# Reading a binding site: a small binder against BolA

A single tyrosine stands on a helix of this target, the only aromatic side chain in the patch a binder must cover. Around it lie glutamines, a valine and several lysines, and beside it runs the edge of a strand. What should a binder place against such a mixed surface?

The target is the cell division protein BolA from unclassified Gammaproteobacteria, and the binder is a 68-residue miniprotein. Every structure and every outcome here comes from a prediction model, not a measurement, and real binding may differ.

Target sequence: MNIKSIEDELQNAFPDSQIRVSSEGKLLKLNIKALQFKNITKVKRQQMIYAVINHRIKTGEVHAVSISATGPNEVEK

Starting binder sequence: GPSPYRIRAERLRIDGEPRNALIVEDRETGEKLVFETKKAIKPGAEFTEADVDDDKELIQSPLSAVQQ

In silico complex, binder last:
Amino acid sequence: MNIKSIEDELQNAFPDSQIRVSSEGKLLKLNIKALQFKNITKVKRQQMIYAVINHRIKTGEVHAVSISATGPNEVEK
Amino acid sequence: GPSPYRIRAERLRIDGEPRNALIVEDRETGEKLVFETKKAIKPGAEFTEADVDDDKELIQSPLSAVQQ
Repeated sequence: MNIKSIEDELQNAFPDSQIRVSSEGKLLKLNIKALQFKNITKVKRQQMIYAVINHRIKTGEVHAVSISATGPNEVEK
Repeated sequence: GPSPYRIRAERLRIDGEPRNALIVEDRETGEKLVFETKKAIKPGAEFTEADVDDDKELIQSPLSAVQQ
């Protein structure tokens, strides 16, 4: 799993966002705070992030994804 | 208007382990996403997007990891 490449791809998709990327085996762990998430549901945020990285799931680089996606004025739980 | 997603709860095997899961279908594309949840579920129950918003962390698994 190429963490730096994943982080770069997410930064390109969500510019000016706060992104943290790590992994545990083939579990990709994402923490993303982005303006693009303002006033949209968690399901939509998950779908948006999934669409960016889905090609890595199809190749087997990534198996499962844990996503914490927050909007600009939200408190992380 | 109705949610763009249909969300239903199922108890599924994911990578060989029984999990409480939410199956999220995009009504426009037919695409399905599978989320593992720690919430108690009633199999076959429908969830709303607000119900999902309560979950602090969702683990998304590919549909291919789900066993019949």

The tyrosine is target Tyr50. The starting design, our first reference, reaches it with binder Leu33 and Gln60. Each step changes the current reference, and a variant replaces it only if predicted to bind better.

## The loop beside Val65 and Tyr50

Binder Gln60 lies against target Tyr50, and its backbone pairs with the backbone of Val65. What happens with the mutation Gln60Ile? The variant is expected to be a weaker binder, so the reference stays. Ile60 makes only slight contact with Ala64 and Val65, and the pairing moves to binder Ile59. Isoleucine is branched and less flexible than glutamine, which may explain the lost hold on Tyr50.

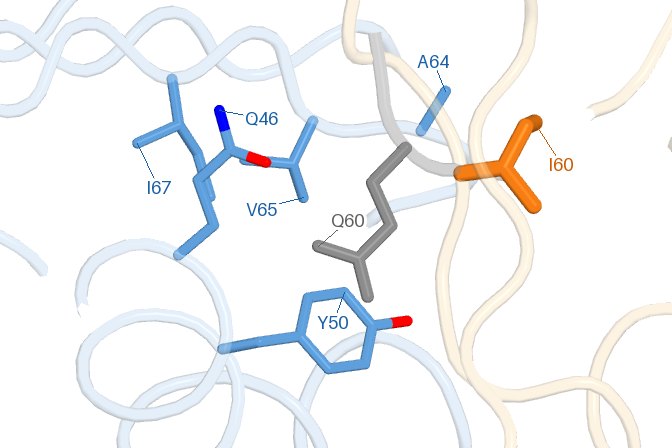
Gln60Ile near target Gln46, Tyr50, Ala64, Val65 and Ile67; old side chain gray, new one orange, target residues blue. Dashes in these pictures mark polar contacts in a single prediction; the text follows the consensus of the predictions, so the two can differ.

Could four mutations together do better: Phe35Ile, Lys56Arg, Leu58Met and Pro62Val? In the reference, Phe35 touches target Gln46, Lys56 meets Lys77, Leu58 covers Lys42 and Gln46, and Pro62 sits against Ile57 and His63. Predicted affinity is far lower, and the reference holds. The model offers no reliable placement, so no new contacts can be read. Losing proline's rigid ring may contribute, but the set cannot be untangled.

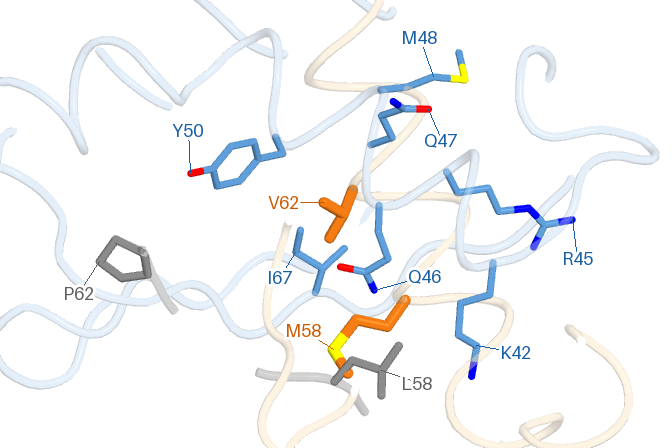
Leu58Met and Pro62Val laid onto the earlier design's pose, near target Lys42, Gln46, Tyr50 and Ile67.

Does the Lys42 corner tolerate Asp53Gln, Asp54Thr, Lys56Gln and Leu58Ile? Asp53 hydrogen-bonds to the backbone of target Lys42, Asp54 lightly touches Lys42 and Lys77, and Lys56 and Leu58 make the contacts just described. This variant is expected to be a weaker binder and is set aside. Its pose is too uncertain to interpret. Two negative charges near target lysines are gone, a plausible cost.

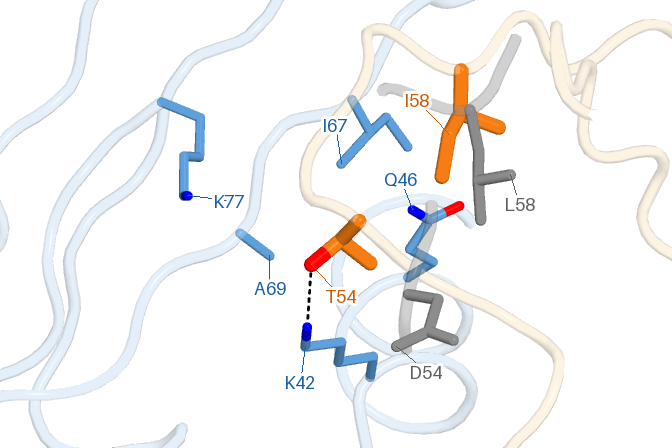
Leu58Ile and Asp54Thr near target Lys42, Gln46, Ile67 and Lys77.

## The third strand and the helix end

What if Leu33Met is combined with Lys56Glu? Leu33 rests on target Gln47 and Tyr50, while Lys56 faces Lys77, one positive charge near another. Predicted affinity is higher, and this variant becomes the reference. Met33 keeps Gln47 but not Tyr50, and Glu56 forms a salt bridge with Lys77. Asp53 now touches Thr41, though some contacts from Glu49, Asp53 and Glu57 disappear. Opposite charges at position 56 are a likely help, but the two mutations are not separated.

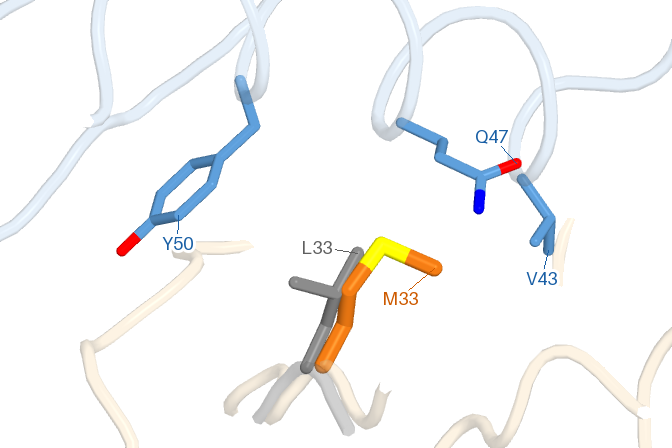
Leu33Met near target Val43, Gln47 and Tyr50.

Can the new Met33 become isoleucine while Glu49 becomes histidine? Met33 lies on target Gln47, and Glu49 hydrogen-bonds to Thr41. With Met33Ile and Glu49His, the design is expected to be a much weaker binder; the reference remains. There is no dependable pose to compare. Histidine gives up glutamate's negative charge beside a lysine-rich stretch, which may matter.

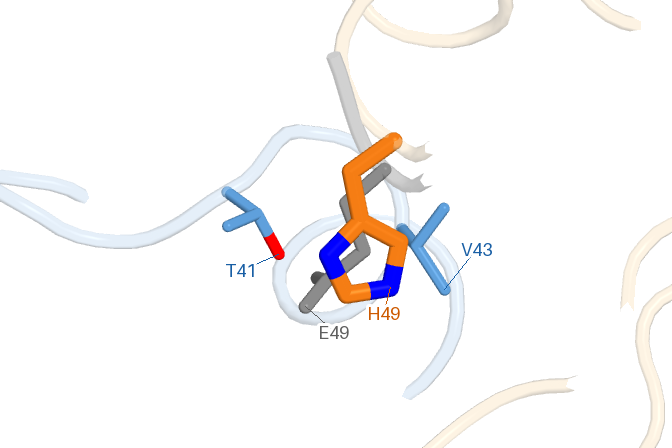
Glu49His near target Thr41 and Val43.

Would larger rings help? The set is Tyr5Trp, Asp53Trp, Leu58His and Pro62Phe. Tyr5 covers target Val43, Lys44 and Gln47, with a hydrogen bond to Gln47; Asp53 bonds to the backbone of Lys42; Leu58 touches Lys42; Pro62 meets Ile57 and His63. The model predicts a large drop in affinity, and the reference is unchanged. The binding mode is unresolved. Trp53 cannot supply aspartate's charge near Lys42, one possible cause among four.

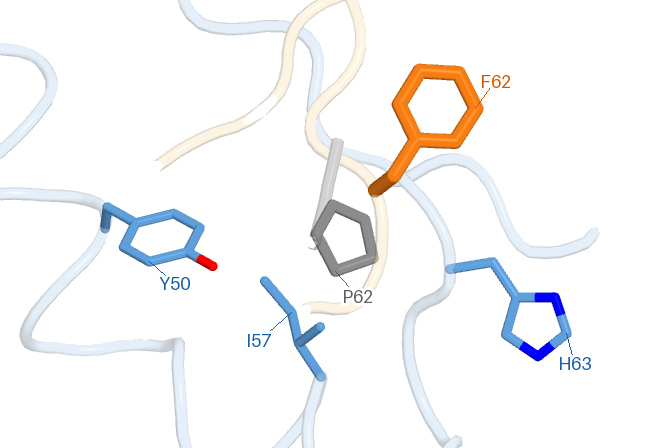
Pro62Phe near target Tyr50, Ile57 and His63.

And if Asp26Tyr, Asp53Arg, Pro62Asn and Ala65Ile arrive together? Asp26 hydrogen-bonds to target Gln47, Asp53 and Pro62 act as before, and Ala65 grazes His63. Far weaker binding is predicted, so nothing is carried forward. Again the new contacts cannot be trusted. Arg53 would put a positive charge near Lys42, where repulsion is likely.

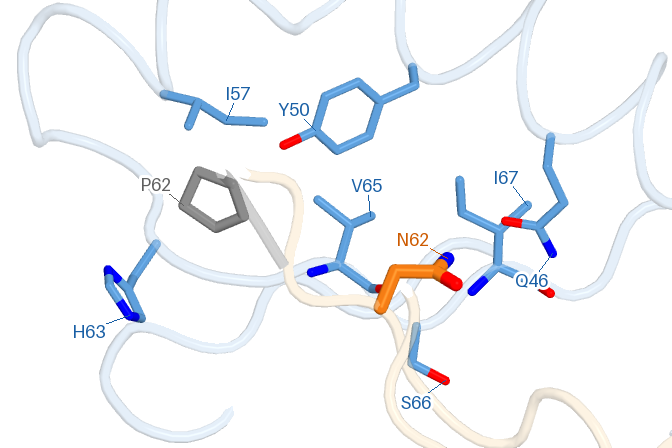
Pro62Asn laid onto the earlier design's pose, near target Tyr50, Ile57, His63 and Val65.

How does the site take Tyr5Glu, Asp15His, Met33Asn and Ala65N­­­­sn? Tyr5 still spans Val43, Lys44 and Gln47, Asp15 hydrogen-bonds to target His63, Met33 touches Gln47, and Ala65 grazes His63. The variant is expected to be a far weaker binder, and the reference stands. No settled interface emerges. Glu5 lacks the aromatic surface that tyrosine lays on Val43, a probable loss.

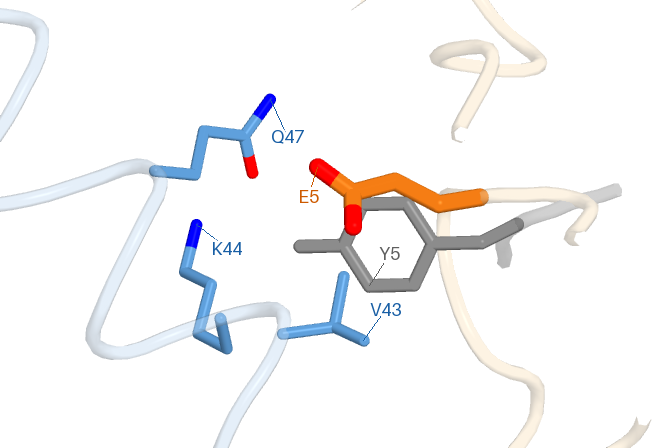
Tyr5Glu laid onto the earlier design's pose, near target Val43, Lys44 and Gln47.

## The turn at Lys42 and its neighbors

Binder Asp55 hydrogen-bonds to target Lys42 through its own backbone. What does the lone mutation Asp55Phe do? It is expected to give a stronger binder, which becomes the reference. The backbone bond survives, Asp53 regains one of its own to Lys42, and Leu58 again rests on Gln46 and pairs with the backbone of Ile67. Those neighboring contacts may help, but the ring itself shows no new target contact, so its benefit is not fully explained.

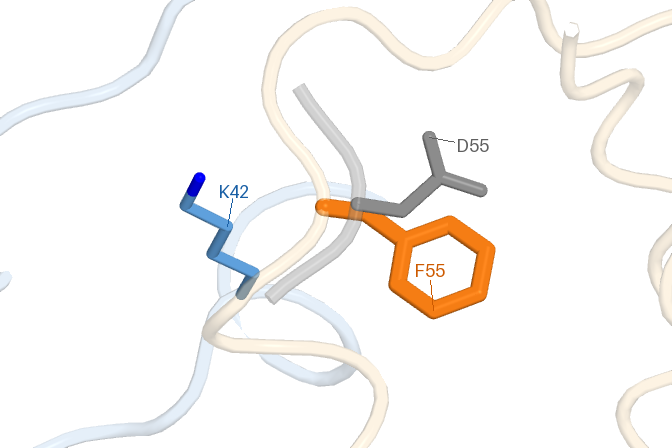
Asp55Phe near target Lys42.

Can the greasy contacts be made more polar or smaller, with Ile7Asp, Phe35Tyr, Leu58Asn and Gln60Ala? Ile7 brushes target Val43, Phe35 covers Val43 and Gln46, Leu58 has the contacts just regained, and Gln60 holds Tyr50 and Val65. Predicted affinity falls steeply; the reference is kept. The pose cannot be relied on. A charged Asp7 beside nonpolar Val43 is an unfavorable match and may be part of the cause.

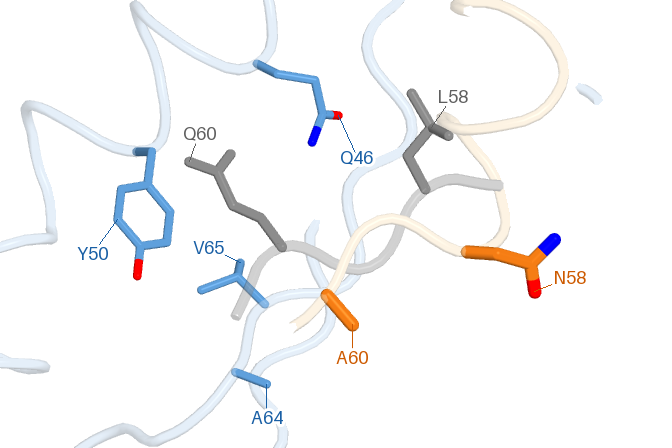
Leu58Asn and Gln60Ala laid onto the earlier design's pose, near target Gln46, Tyr50, Ala64 and Val65.

Are Tyr5Lys and Glu57Met acceptable? Tyr5 still covers Val43, Lys44 and Gln47, and Glu57 hydrogen-bonds to target Ser66. A much weaker binder is expected, and the reference does not move. The model does not settle on an interface. Methionine cannot replace glutamate's polar bond to Ser66, and Lys5 loses the ring; either could contribute.

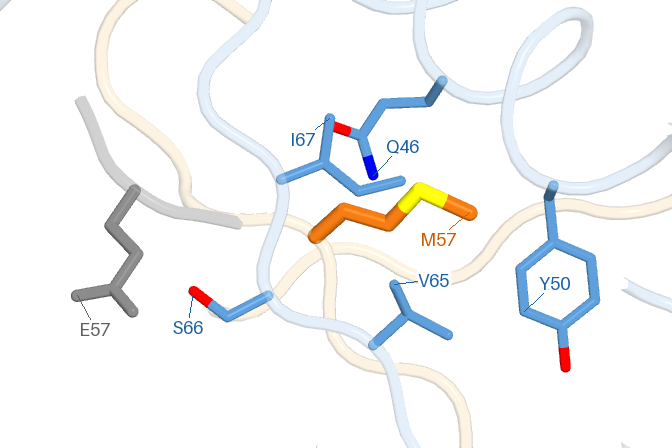
Glu57Met laid onto the earlier design's pose, near target Gln46, Tyr50, Val65 and Ser66.

Position 60 returns alone: what does Gln60Met do to the hold on Tyr50 and the pairing with Val65? Predicted affinity is about the same, so the reference keeps Gln60. Met60 retains both contacts and adds Gln46, while Met33 reaches Tyr50. Against that, Asp53 loses its backbone bond to Lys42, and Leu58 its contacts with Gln46 and Ile67. Flexible, nonpolar methionine suits the spot, but these losses may offset the gains.

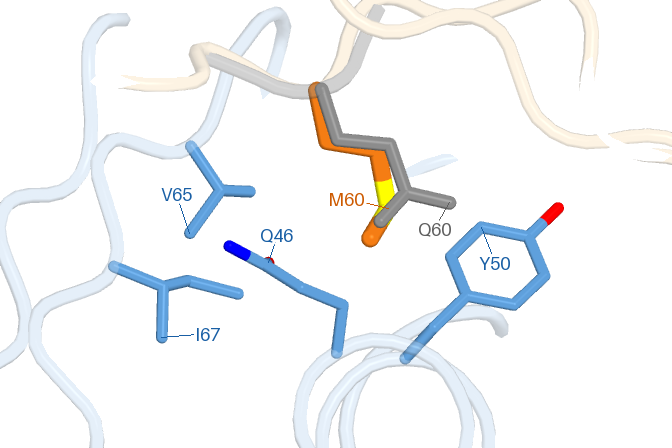
Gln60Met near target Gln46, Tyr50, Val65 and Ile67.

## Across the strand face and the outer loop

Now Gln60Met comes with Phe35Leu, Asp53Glu and Ser61Val. Is the combination different? Phe35 covers target Val43 and Gln46, Asp53 bonds to Lys42 and touches Thr41, Gln60 holds Tyr50 and Val65, and Ser61 grazes Tyr50 and Ala64. The combined variant is expected to be a stronger binder and becomes the reference. Leu35 keeps Gln46, Glu53 keeps its bond to the backbone of Lys42, Met60 touches Gln46, Tyr50 and Val65, and Val61 grazes His63 and Ala64. Met33 also reaches Gln46 and Tyr50. Hydrogen bonds from Tyr5, Asp26 and Glu57 are lost, so broader nonpolar contact may outweigh them. Which mutation matters most is unknown.

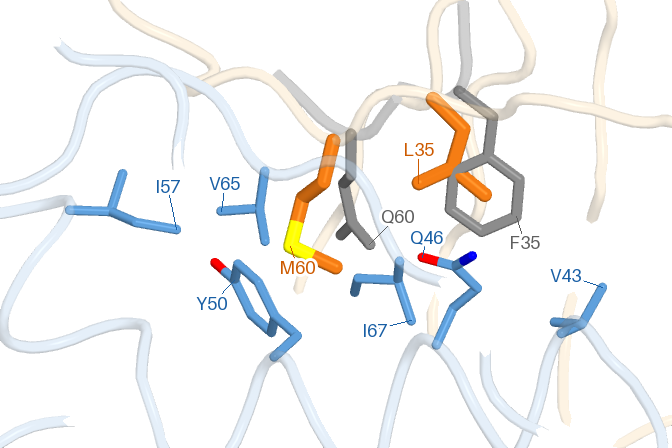
Gln60Met and Phe35Leu near target Val43, Gln46, Tyr50 and Val65.

What follows from Glu28Lys, Ala40Leu, Ile41Val and Leu58Pro? The first three sites have no lasting contact with the target; Leu58 lightly touches Lys42, Gln46 and the strand from Val65 to Ile67. Weaker binding is predicted, and the reference stays. Pro58 loses only the light touch on Lys42, and Glu53 even gains a backbone bond there. The contacts do not explain the decline.

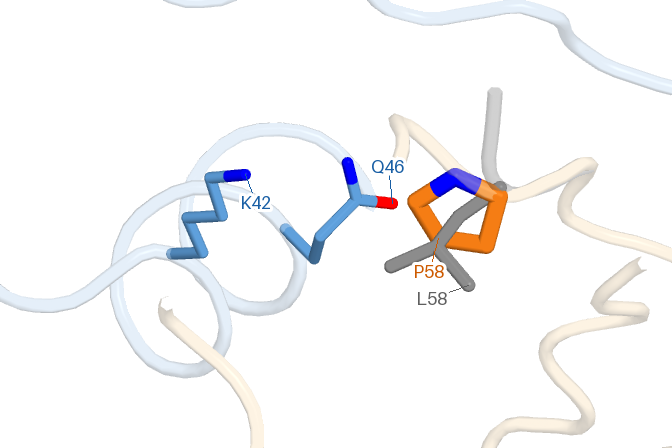
Leu58Pro near target Lys42 and Gln46.

How much do subtle swaps matter: Ile7Leu, Leu35Ile, Glu56Asn and Val61Ser? Ile7 rests on target Val43, Leu35 on Gln46, Glu56 lies near Lys42 and Lys77, and Val61 grazes His63 and Ala64. The predicted loss of affinity is large, leaving the reference in place. Leu7 holds Val43 less well, Ile35 keeps Gln46, Asn56 only grazes Lys77, and Ser61 touches what Val61 did. Leu58 even regains contacts with Gln46 and Ile67. Losing Glu56's negative charge near two lysines may contribute.

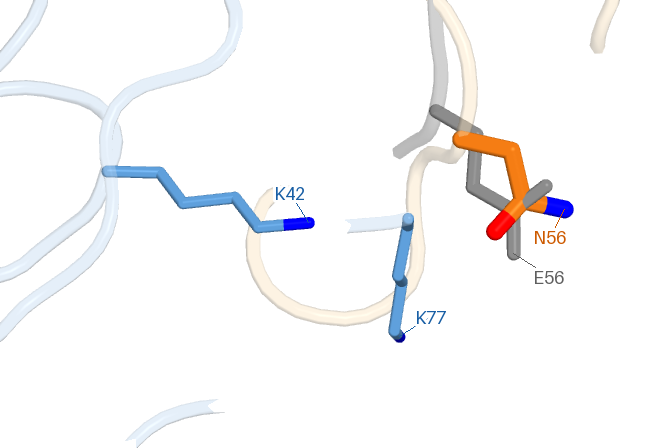
Glu56Asn near target Lys42 and Lys77.

Finally, what of Tyr5Glu, Glu31Met, Phe55Asp and Val61Ser? Tyr5 covers Val43, Lys44 and Gln47, Glu31 hydrogen-bonds to target Tyr50, Phe55 has its backbone bond to Lys42, and Val61 makes its light contacts. The variant is expected to be a far weaker binder and is not adopted. Glu5 keeps only Gln47, Met31 touches Tyr50 without the hydrogen bond, and Asp55 and Ser61 keep the earlier contacts. Val24 newly meets Val43. The lost ring at 5 and lost polar bond at 31 are likely contributors.

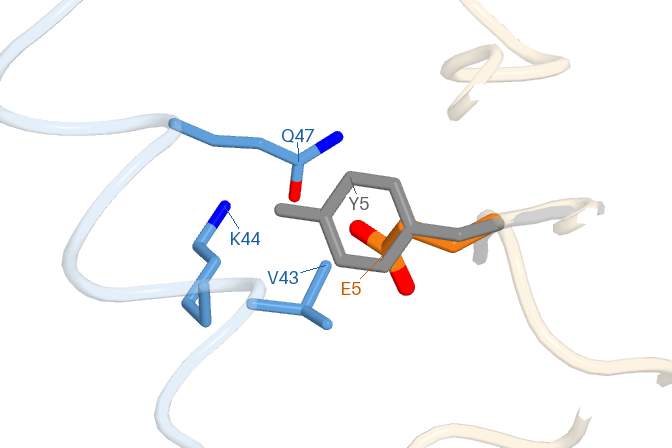
Tyr5Glu near target Val43, Lys44 and Gln47.

The overall best is therefore the design that joined Leu35, Glu53, Met60 and Val61 to the earlier Met33, Phe55 and Glu56. It is predicted to bind far more strongly than the start.

Final binder sequence: GPSPYRIRAERLRIDGEPRNALIVEDRETGEKMVLETKKAIKPGAEFTEADVEDFEELIMVPLSAVQQ

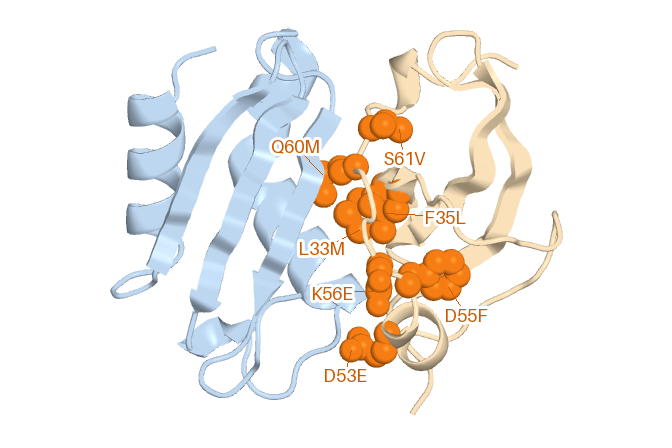
The whole final complex, target pale blue and binder pale orange, with side chains that differ from the start as orange spheres.

## What this target wants from a binder

The predictions favor a nonpolar, flexible face over target Gln46, Gln47 and Tyr50, carried by binder Met33, Leu35 and Met60. At 60, isoleucine alone is predicted to be worse, while methionine alone is neutral and appears in the best design. Tyr5 and Ile7 cover Val43; every replacement tried there sits in a losing set, though never alone.

Near the target's lysines, acids look right: Glu53 at Lys42 and Glu56 near Lys77, with Glu49 close by at Thr41. Avoid positive or neutral side chains at 53 and 56, with the caution that these changes always came in groups. Charge is not the whole rule, since Asp55Phe alone is predicted to help.

Around the edges, keep Asp15 at His63, Glu31 at Tyr50, and Pro62 against Ile57 and His63. Leu58 is also best left alone: five different replacements all fall in losing sets, even though its own contacts come and go. These remain leads to test, not established rules.